# Side-chain swaps in a minibinder against a DUF3850 domain-containing protein

## The starting design

The target was a DUF3850 domain-containing protein from Bacillota, possibly a single domain of it, and the binder was a 93-residue minibinder. Nothing was measured in an experiment: all structures and binding effects are computational predictions.

Target sequence: MPNVHYLKTWTPFFNDIKSGIKQFEVRKNDRDYEVGDTLILEEFEPNKERYTGAWIPKLVTYKLDDIRFVKEGYVILGMVDIKF

Starting binder sequence: DDNDIDPDGMGNRKVTIKDFKSSLKKVIAAYAKKFGKKKAAKVHKDVLAQAEKLYPGAGTLTLRQISKILTKVDIDDKASFLNMLLKKLQALQ

Modelled complex:
């Protein structure tokens, strides 16, 4: 059953995701991320310590947590846009 | 990286049960145009039943709680359904 994750995303990374340059997330593997889950990426300005109110929904299409290539305790998530 | 339990994150925003039901009704109407009235009536009933099952008697729900409700219901194009619902709830402020 697909889950929904709300994730703080710093403005530089948020902009790269919005533009399509960045199509993945690197996160602590502190919850059960799975292919098919929804990510709600919330823009956060760290120098102003605030959420801007902008957000982007993403669908997880790939999960990489192989410790040969990814630091233990972390996961790389491939993701695509969700059309309205 | 980030802190997903941040009290200021949008997932912790509360909406009244009245606003949840009102916004849900609008999304169900859009869903009915795409997937038919029979499927829409079932989804509407199942979402409300699941809301009461998970959060009985609640006067408010957070957006995170609403997302969890939807994860427990069989909904065609669930990600788009959730996105529409979140947008309508945010518009109510």
């Amino acid at each position: 059953m697909p889950n929904v994750h709300y994730l703080k995303t710093w403005t530089p990374f948020f902009n790269d995701i919005k533009s399509g340059i960045k199509q993945f997330e690197v996160r602590k593997n502190d919850r059960d991320y799975e292919v098919g889950d929804t990510l709600i990426l919330e823009e956060f300005e760290p120098n102003k310590e605030r959420y801007t109110g902008a957000w982007i929904p993403k669908l997880v299409t790939y999960k990489l947590d192989d410790i040969r290539f990814v630091k233990e305790g972390y996961v790389i998530l491939g993701m695509v846009d969700i059309k309205f | 990286d980030d802190n997903d339990i941040d009290p200021d994150g949008m997932g912790n925003r509360k909406v009244t049960i009245k606003d949840f039901k009102s916004s849900l009704k609008k999304v169900i109407a859009a869903y009915a145009k795409k997937f038919g009235k029979k499927k829409a009536a079932k989804v509407h009933k199942d979402v409300l039943a699941q809301a009461e099952k998970l959060y009985p008697g609640a006067g408010t729900l957070t957006l995170r709680q609403i997302s969890k409700i939807l994860t427990k219901v069989d909904i065609d194009d669930k990600a788009s359904f959730l996105n529409m619902l979140l947008k309508k709830l945010q518009a109510l402020q």

The binder met the target with an N-terminal loop and helices 3 and 4. In the loop, D6 formed a salt bridge with target K8, while M10 lay among target Y6, I40, E42 and W55. On helix 3, S67 rested against target V4 and hydrogen-bonded to target Y6.

Helix 4 ran across a largely hydrophobic surface. Binder A79 touched target I82, binder L82 met target V4, and binder N83, L86, K87 and Q90 gathered around target W55.

Each variant was built on, and compared with, the best design so far, called the template. Swaps always refer to binder positions.

## L82A

The L82A variant was inferior to the starting design by the score. The leucine, on helix 4, had packed against target V4. With alanine, the binder could not be placed reliably, so there were no new contacts to interpret. Alanine was probably too short to supply the same hydrophobic packing. The starting design remained the template.

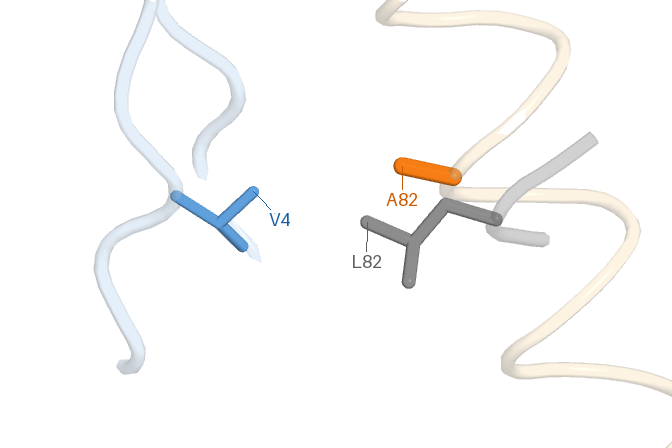
L82A is shown with the old side chain in gray, the new one in orange and target V4 in blue. Only one of the repeated predictions is pictured each time, with dashes for its possible hydrogen bonds; the text counts only contacts that most of the models share.

## N83V

By the score, N83V was far superior to the template. The asparagine on helix 4 had lain against target W55, P57 and F84. Valine kept the P57 and F84 contacts and exchanged W55 for target I82.

These neighbors are largely nonpolar. An amide buried among them gives up hydrogen bonds to water with little in return, whereas valine is similar in size and has no polar group to satisfy. That better match likely explains the gain. N83V was carried forward.

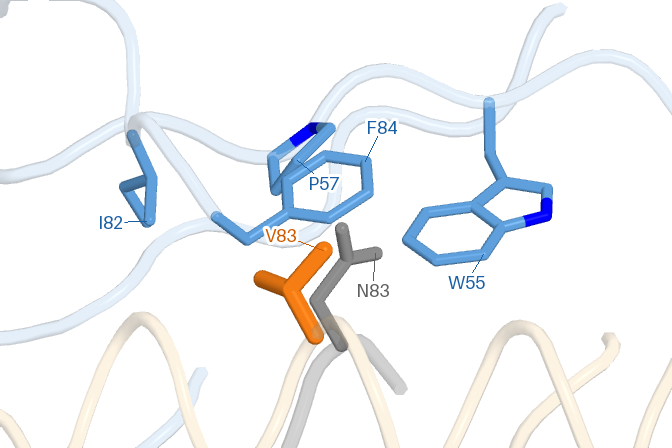
N83V is shown with target W55, P57, I82 and F84.

## D1Y

D1Y left the score about where it was. In the template, this first loop residue made a hydrogen bond from its backbone to target R31. Tyrosine instead lay against target K8 and bonded to it backbone to backbone, while binder D2 gained a salt bridge with target R31. One set of contacts may simply have replaced another of similar worth. The swap was not kept.

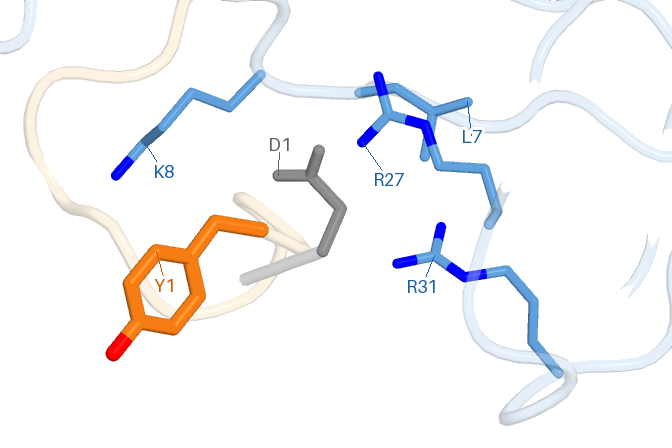
D1Y appears alongside target L7, K8, R27 and R31.

## N3M/L86W

The pair N3M/L86W proved far inferior by the score. In the template's loop, binder N3 touched target Y6 and hydrogen-bonded to target E42 and Y51; methionine lay against target K8 and R31 instead. On helix 4, L86 had packed against target I40 and W55. Tryptophan retained both and added packing and a hydrogen bond with target Y6.

Those additions did not rescue the variant. The bulky indole may have crowded the interface, although the effects of the two swaps could not be separated. Both were dropped.

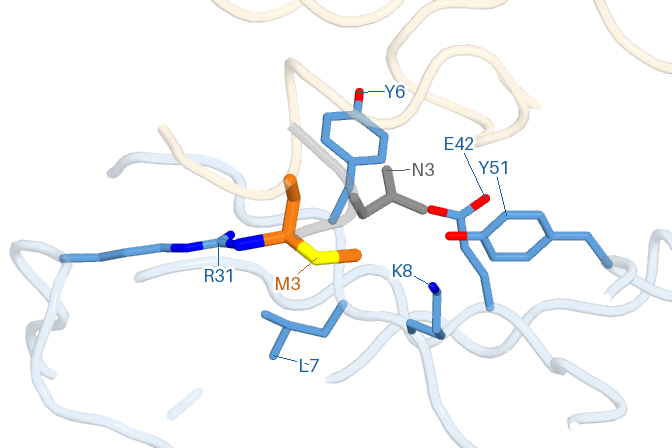
N3M is drawn with target Y6, L7, K8, R31, E42 and Y51.

## S67F

S67F was inferior by the score, and by a wide margin. The serine on helix 3 had touched target V4 and Y6 and hydrogen-bonded to the latter. Phenylalanine, which has no hydroxyl, lay against target N3 and V4.

The losses spread further: binder L63 lost its backbone hydrogen bond to target Y6, binder A79 left target I82, and binder L86 left target I40. This pattern suggests that the large ring disturbed the seating of both helices. Serine stayed.

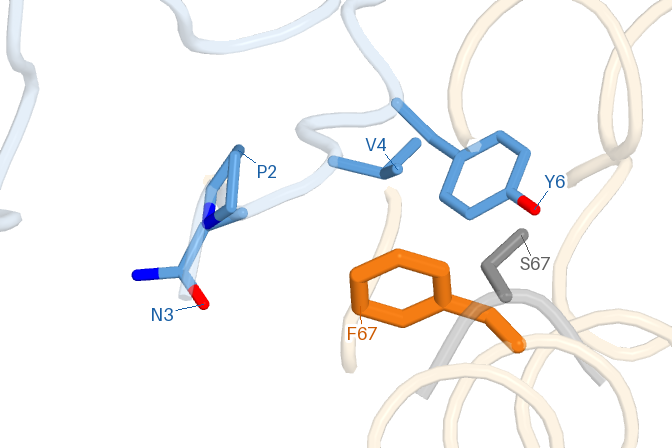
S67F is shown beside target P2, N3, V4 and Y6.

## N3R

With N3R, the score was essentially unchanged. The loop asparagine's contacts with target Y6, E42 and Y51 gave way to a salt bridge with target D30 and packing against target R31. Either the new contacts compensated, or the old ones had contributed little. The template was retained.

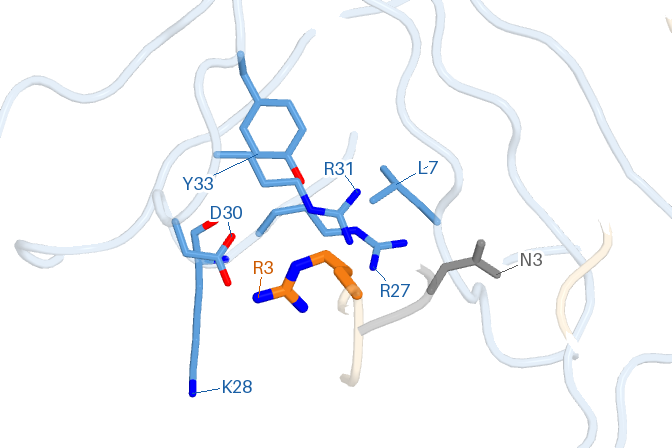
N3R is shown near target R27, D30 and R31, with the old binder laid onto the new pose.

## L63P/S67A

The score placed L63P/S67A far below the template, as a markedly inferior variant. Both swaps lay on helix 3. The backbone of binder L63 had hydrogen-bonded to target Y6, which proline only grazed. Alanine at 67 still touched target V4 but lost serine's packing and hydrogen bond with Y6.

New contacts from binder T71 to target M1 and from binder Q90 to the backbone of target G53 did not make up the difference. A loosened hold on target Y6, also seen with S67F, is a plausible cause, though proline could also have distorted the backbone. Neither swap was kept.

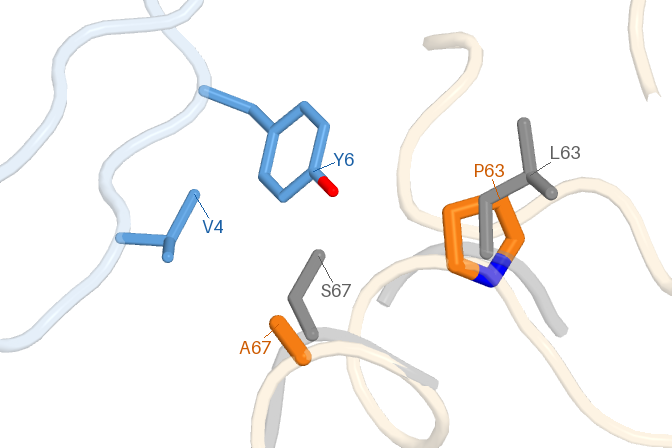
L63P and S67A appear with target V4 and Y6.

## N3F/Q90L

N3F/Q90L scored about level with the template. Phenylalanine lost the loop asparagine's hydrogen bonds and found no stable partner on the target. On helix 4, leucine packed against target W55, which glutamine had only brushed in the template. The effects could have canceled, or both could have been small. The pair was set aside.

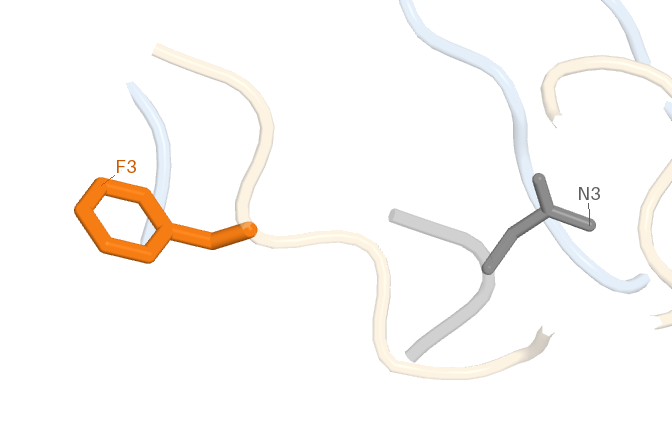
N3F is shown with the old binder laid onto the new pose and no target residue close enough to draw.

## N3E

N3E was neither superior nor inferior by the score. Glutamate made no lasting target contact, so the asparagine's hydrogen bonds to target E42 and Y51 disappeared at no evident cost. Binder position 3 thus appeared tolerant, which casts suspicion on L86W in the earlier pair without proving it responsible. The template kept its asparagine.

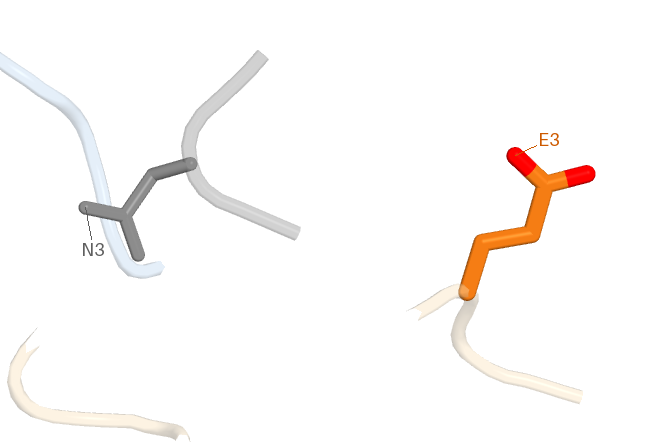
N3E is shown with the old binder overlaid on the new pose and no target residue within drawing range.

## G9L/M10Y

G9L/M10Y came out far inferior by the score. In the loop, G9 had only skimmed target E42 and Y51, while M10 packed against target Y6, I40, E42 and W55 and bonded to E42 through its backbone.

The variant gave no trustworthy pose, so its contacts could not explain the result. Replacing flexible glycine and methionine with bulkier residues may have kept the loop from fitting. Both swaps were discarded.

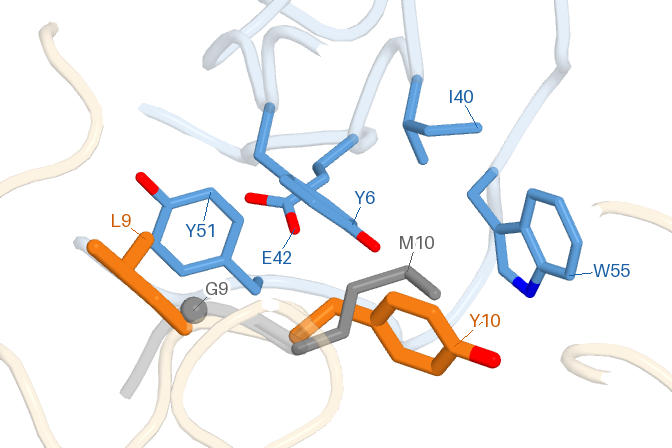
G9L and M10Y are drawn with target Y6, I40, E42, Y51 and W55.

## G9R/Q90D

Judged by the score, G9R/Q90D was superior to the template. Where glycine had hardly reached the target, arginine packed against target E42 and Y51, formed a salt bridge with E42 and hydrogen-bonded to the backbone of target Y6. On helix 4, aspartate replaced glutamine's faint contact with a hydrogen bond to target W55, whose indole NH suits a carboxylate.

Nearby, the backbone of binder G11 gained a hydrogen bond to target E42, and binder R13 gained one to the backbone of target G53. Binder M10 stopped packing against target E42, as did binder L86 against target I40. The new polar contacts probably outweighed these losses, but neither swap was tested alone. Both entered the template.

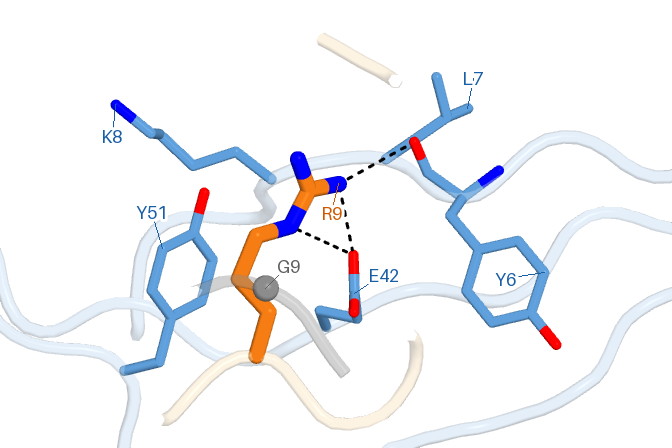
G9R is shown among target Y6, L7, K8, E42 and Y51.

## R13Q

R13Q made no real difference to the score. The loop arginine had touched target G53 and hydrogen-bonded to its backbone, whereas glutamine held no consistent contact. That recently acquired bond therefore seemed dispensable, perhaps because water could satisfy the same backbone group. The template was unchanged.

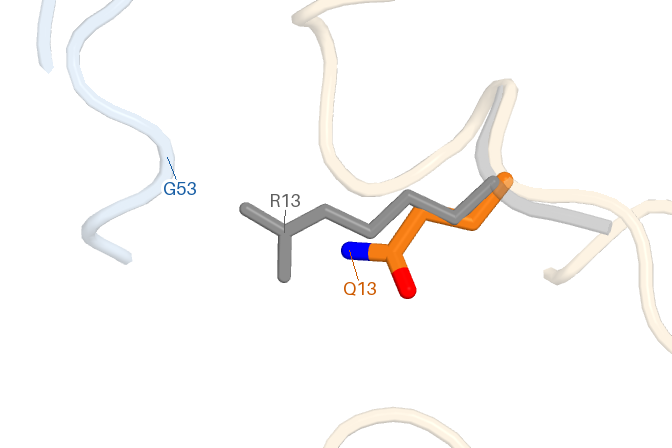
R13Q appears with target G53.

## R64W

The R64W variant was on a par with the template by the score. Arginine and tryptophan both packed against target Y6 from helix 3. Elsewhere, binder D4 gained contact with target Y51 and binder K68 bonded to the backbone of target V4, while binder R9 lost its bond to the backbone of target Y6. An aromatic ring apparently offered no net advantage over arginine's long side chain, and it was not adopted.

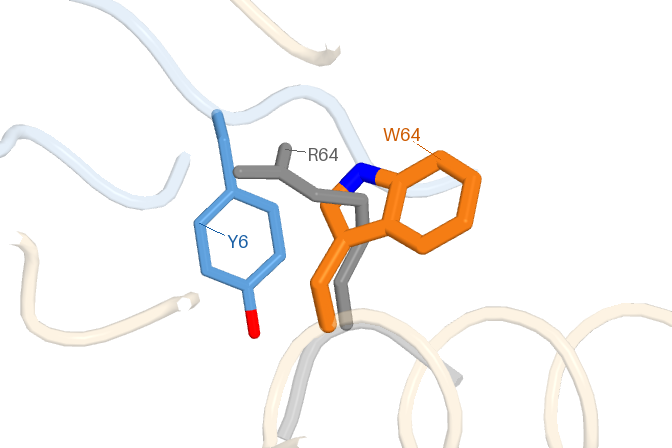
R64W is drawn next to target Y6.

## M10P/K78F

M10P/K78F yielded a design superior by the score. In the loop, methionine had packed against target Y6, I40 and W55, with a backbone hydrogen bond to target E42. Proline lacked that bond and lay against target E42, G53 and W55. On helix 4, lysine had scarcely reached target M1 and P2, whereas phenylalanine packed against target P2 and V4.

Proline may have stiffened the loop in a useful shape, and phenylalanine may have covered a nonpolar patch poorly suited to lysine. Their shares of the gain were unknown. Both were carried forward.

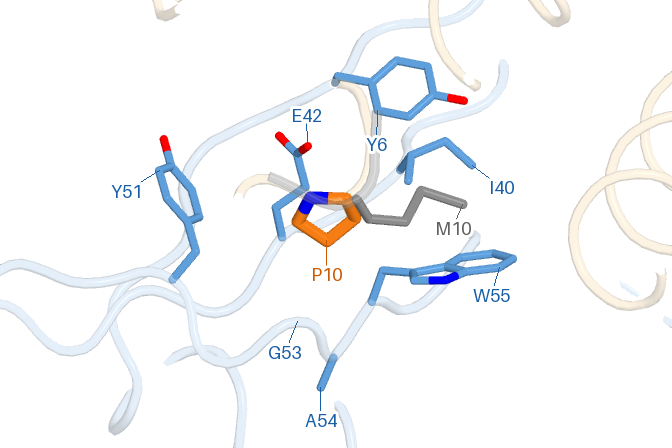
M10P is shown with target Y6, I40, E42, Y51, G53, A54 and W55.

## A79W/M84F

By the score, A79W/M84F was inferior. On helix 4, tryptophan kept alanine's contact with target I82 and also reached target L59. Phenylalanine at binder position 84 touched target F84, just as methionine had. The contacts did not explain the decline, though the added bulk may have been hard to accommodate. Neither swap was retained.

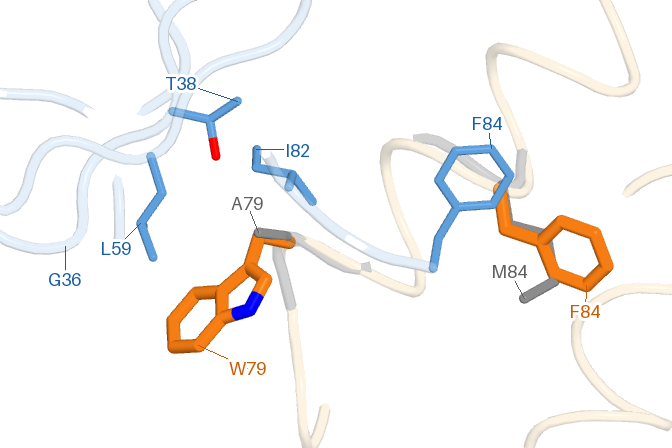
A79W and M84F appear with target G36, T38, L59, I82 and F84.

## L63M

L63M roughly matched the template's score. On helix 3, methionine preserved the backbone hydrogen bond to target Y6 and added packing against target Y6 and W55. The extra packing brought no evident benefit, suggesting that the backbone mattered more here than the choice between these side chains. Leucine was kept.

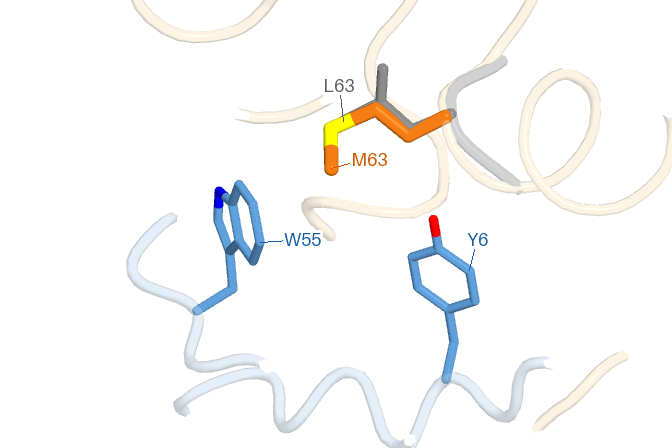
L63M is shown beside target Y6 and W55.

## The final design

The best design overall was G9R/M10P/K78F/N83V/Q90D. It was far superior to the start by the score, and its interface was predicted with confidence.

Final binder sequence: DDNDIDPDRPGNRKVTIKDFKSSLKKVIAAYAKKFGKKKAAKVHKDVLAQAEKLYPGAGTLTLRQISKILTKVDIDDFASFLVMLLKKLDALQ

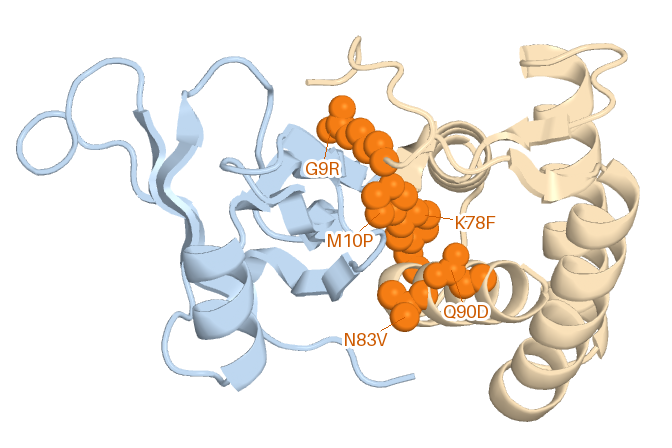
The whole final complex is shown with the target in pale blue, the binder in pale orange and the side chains that differ from the start as orange spheres.

## What this target wants from a binder

The predictions favor a hydrophobic face on helix 4. The clearest preference is for a compact nonpolar residue at binder position 83, against target P57, I82 and F84. Leucine suits position 82, over target V4, and also served at 86, against target W55. Phenylalanine at 78 and aspartate at 90 are supported only as members of paired swaps.

On helix 3, the predictions favor holding target Y6 through a small hydrogen-bonding side chain at 67 and the backbone at 63. In the loop, they favor arginine at 9, facing target E42, and proline at 10, again each within its pair. Binder positions 1, 3, 13 and 64 tolerated single swaps without benefit.

The swaps to avoid are alanine at 82, a large ring at 67, and the combinations L63P/S67A, G9L/M10Y, N3M/L86W and A79W/M84F. Added bulk often made new contacts without improving predicted binding, so the predictions favor side chains matched in size and polarity to the patch they face.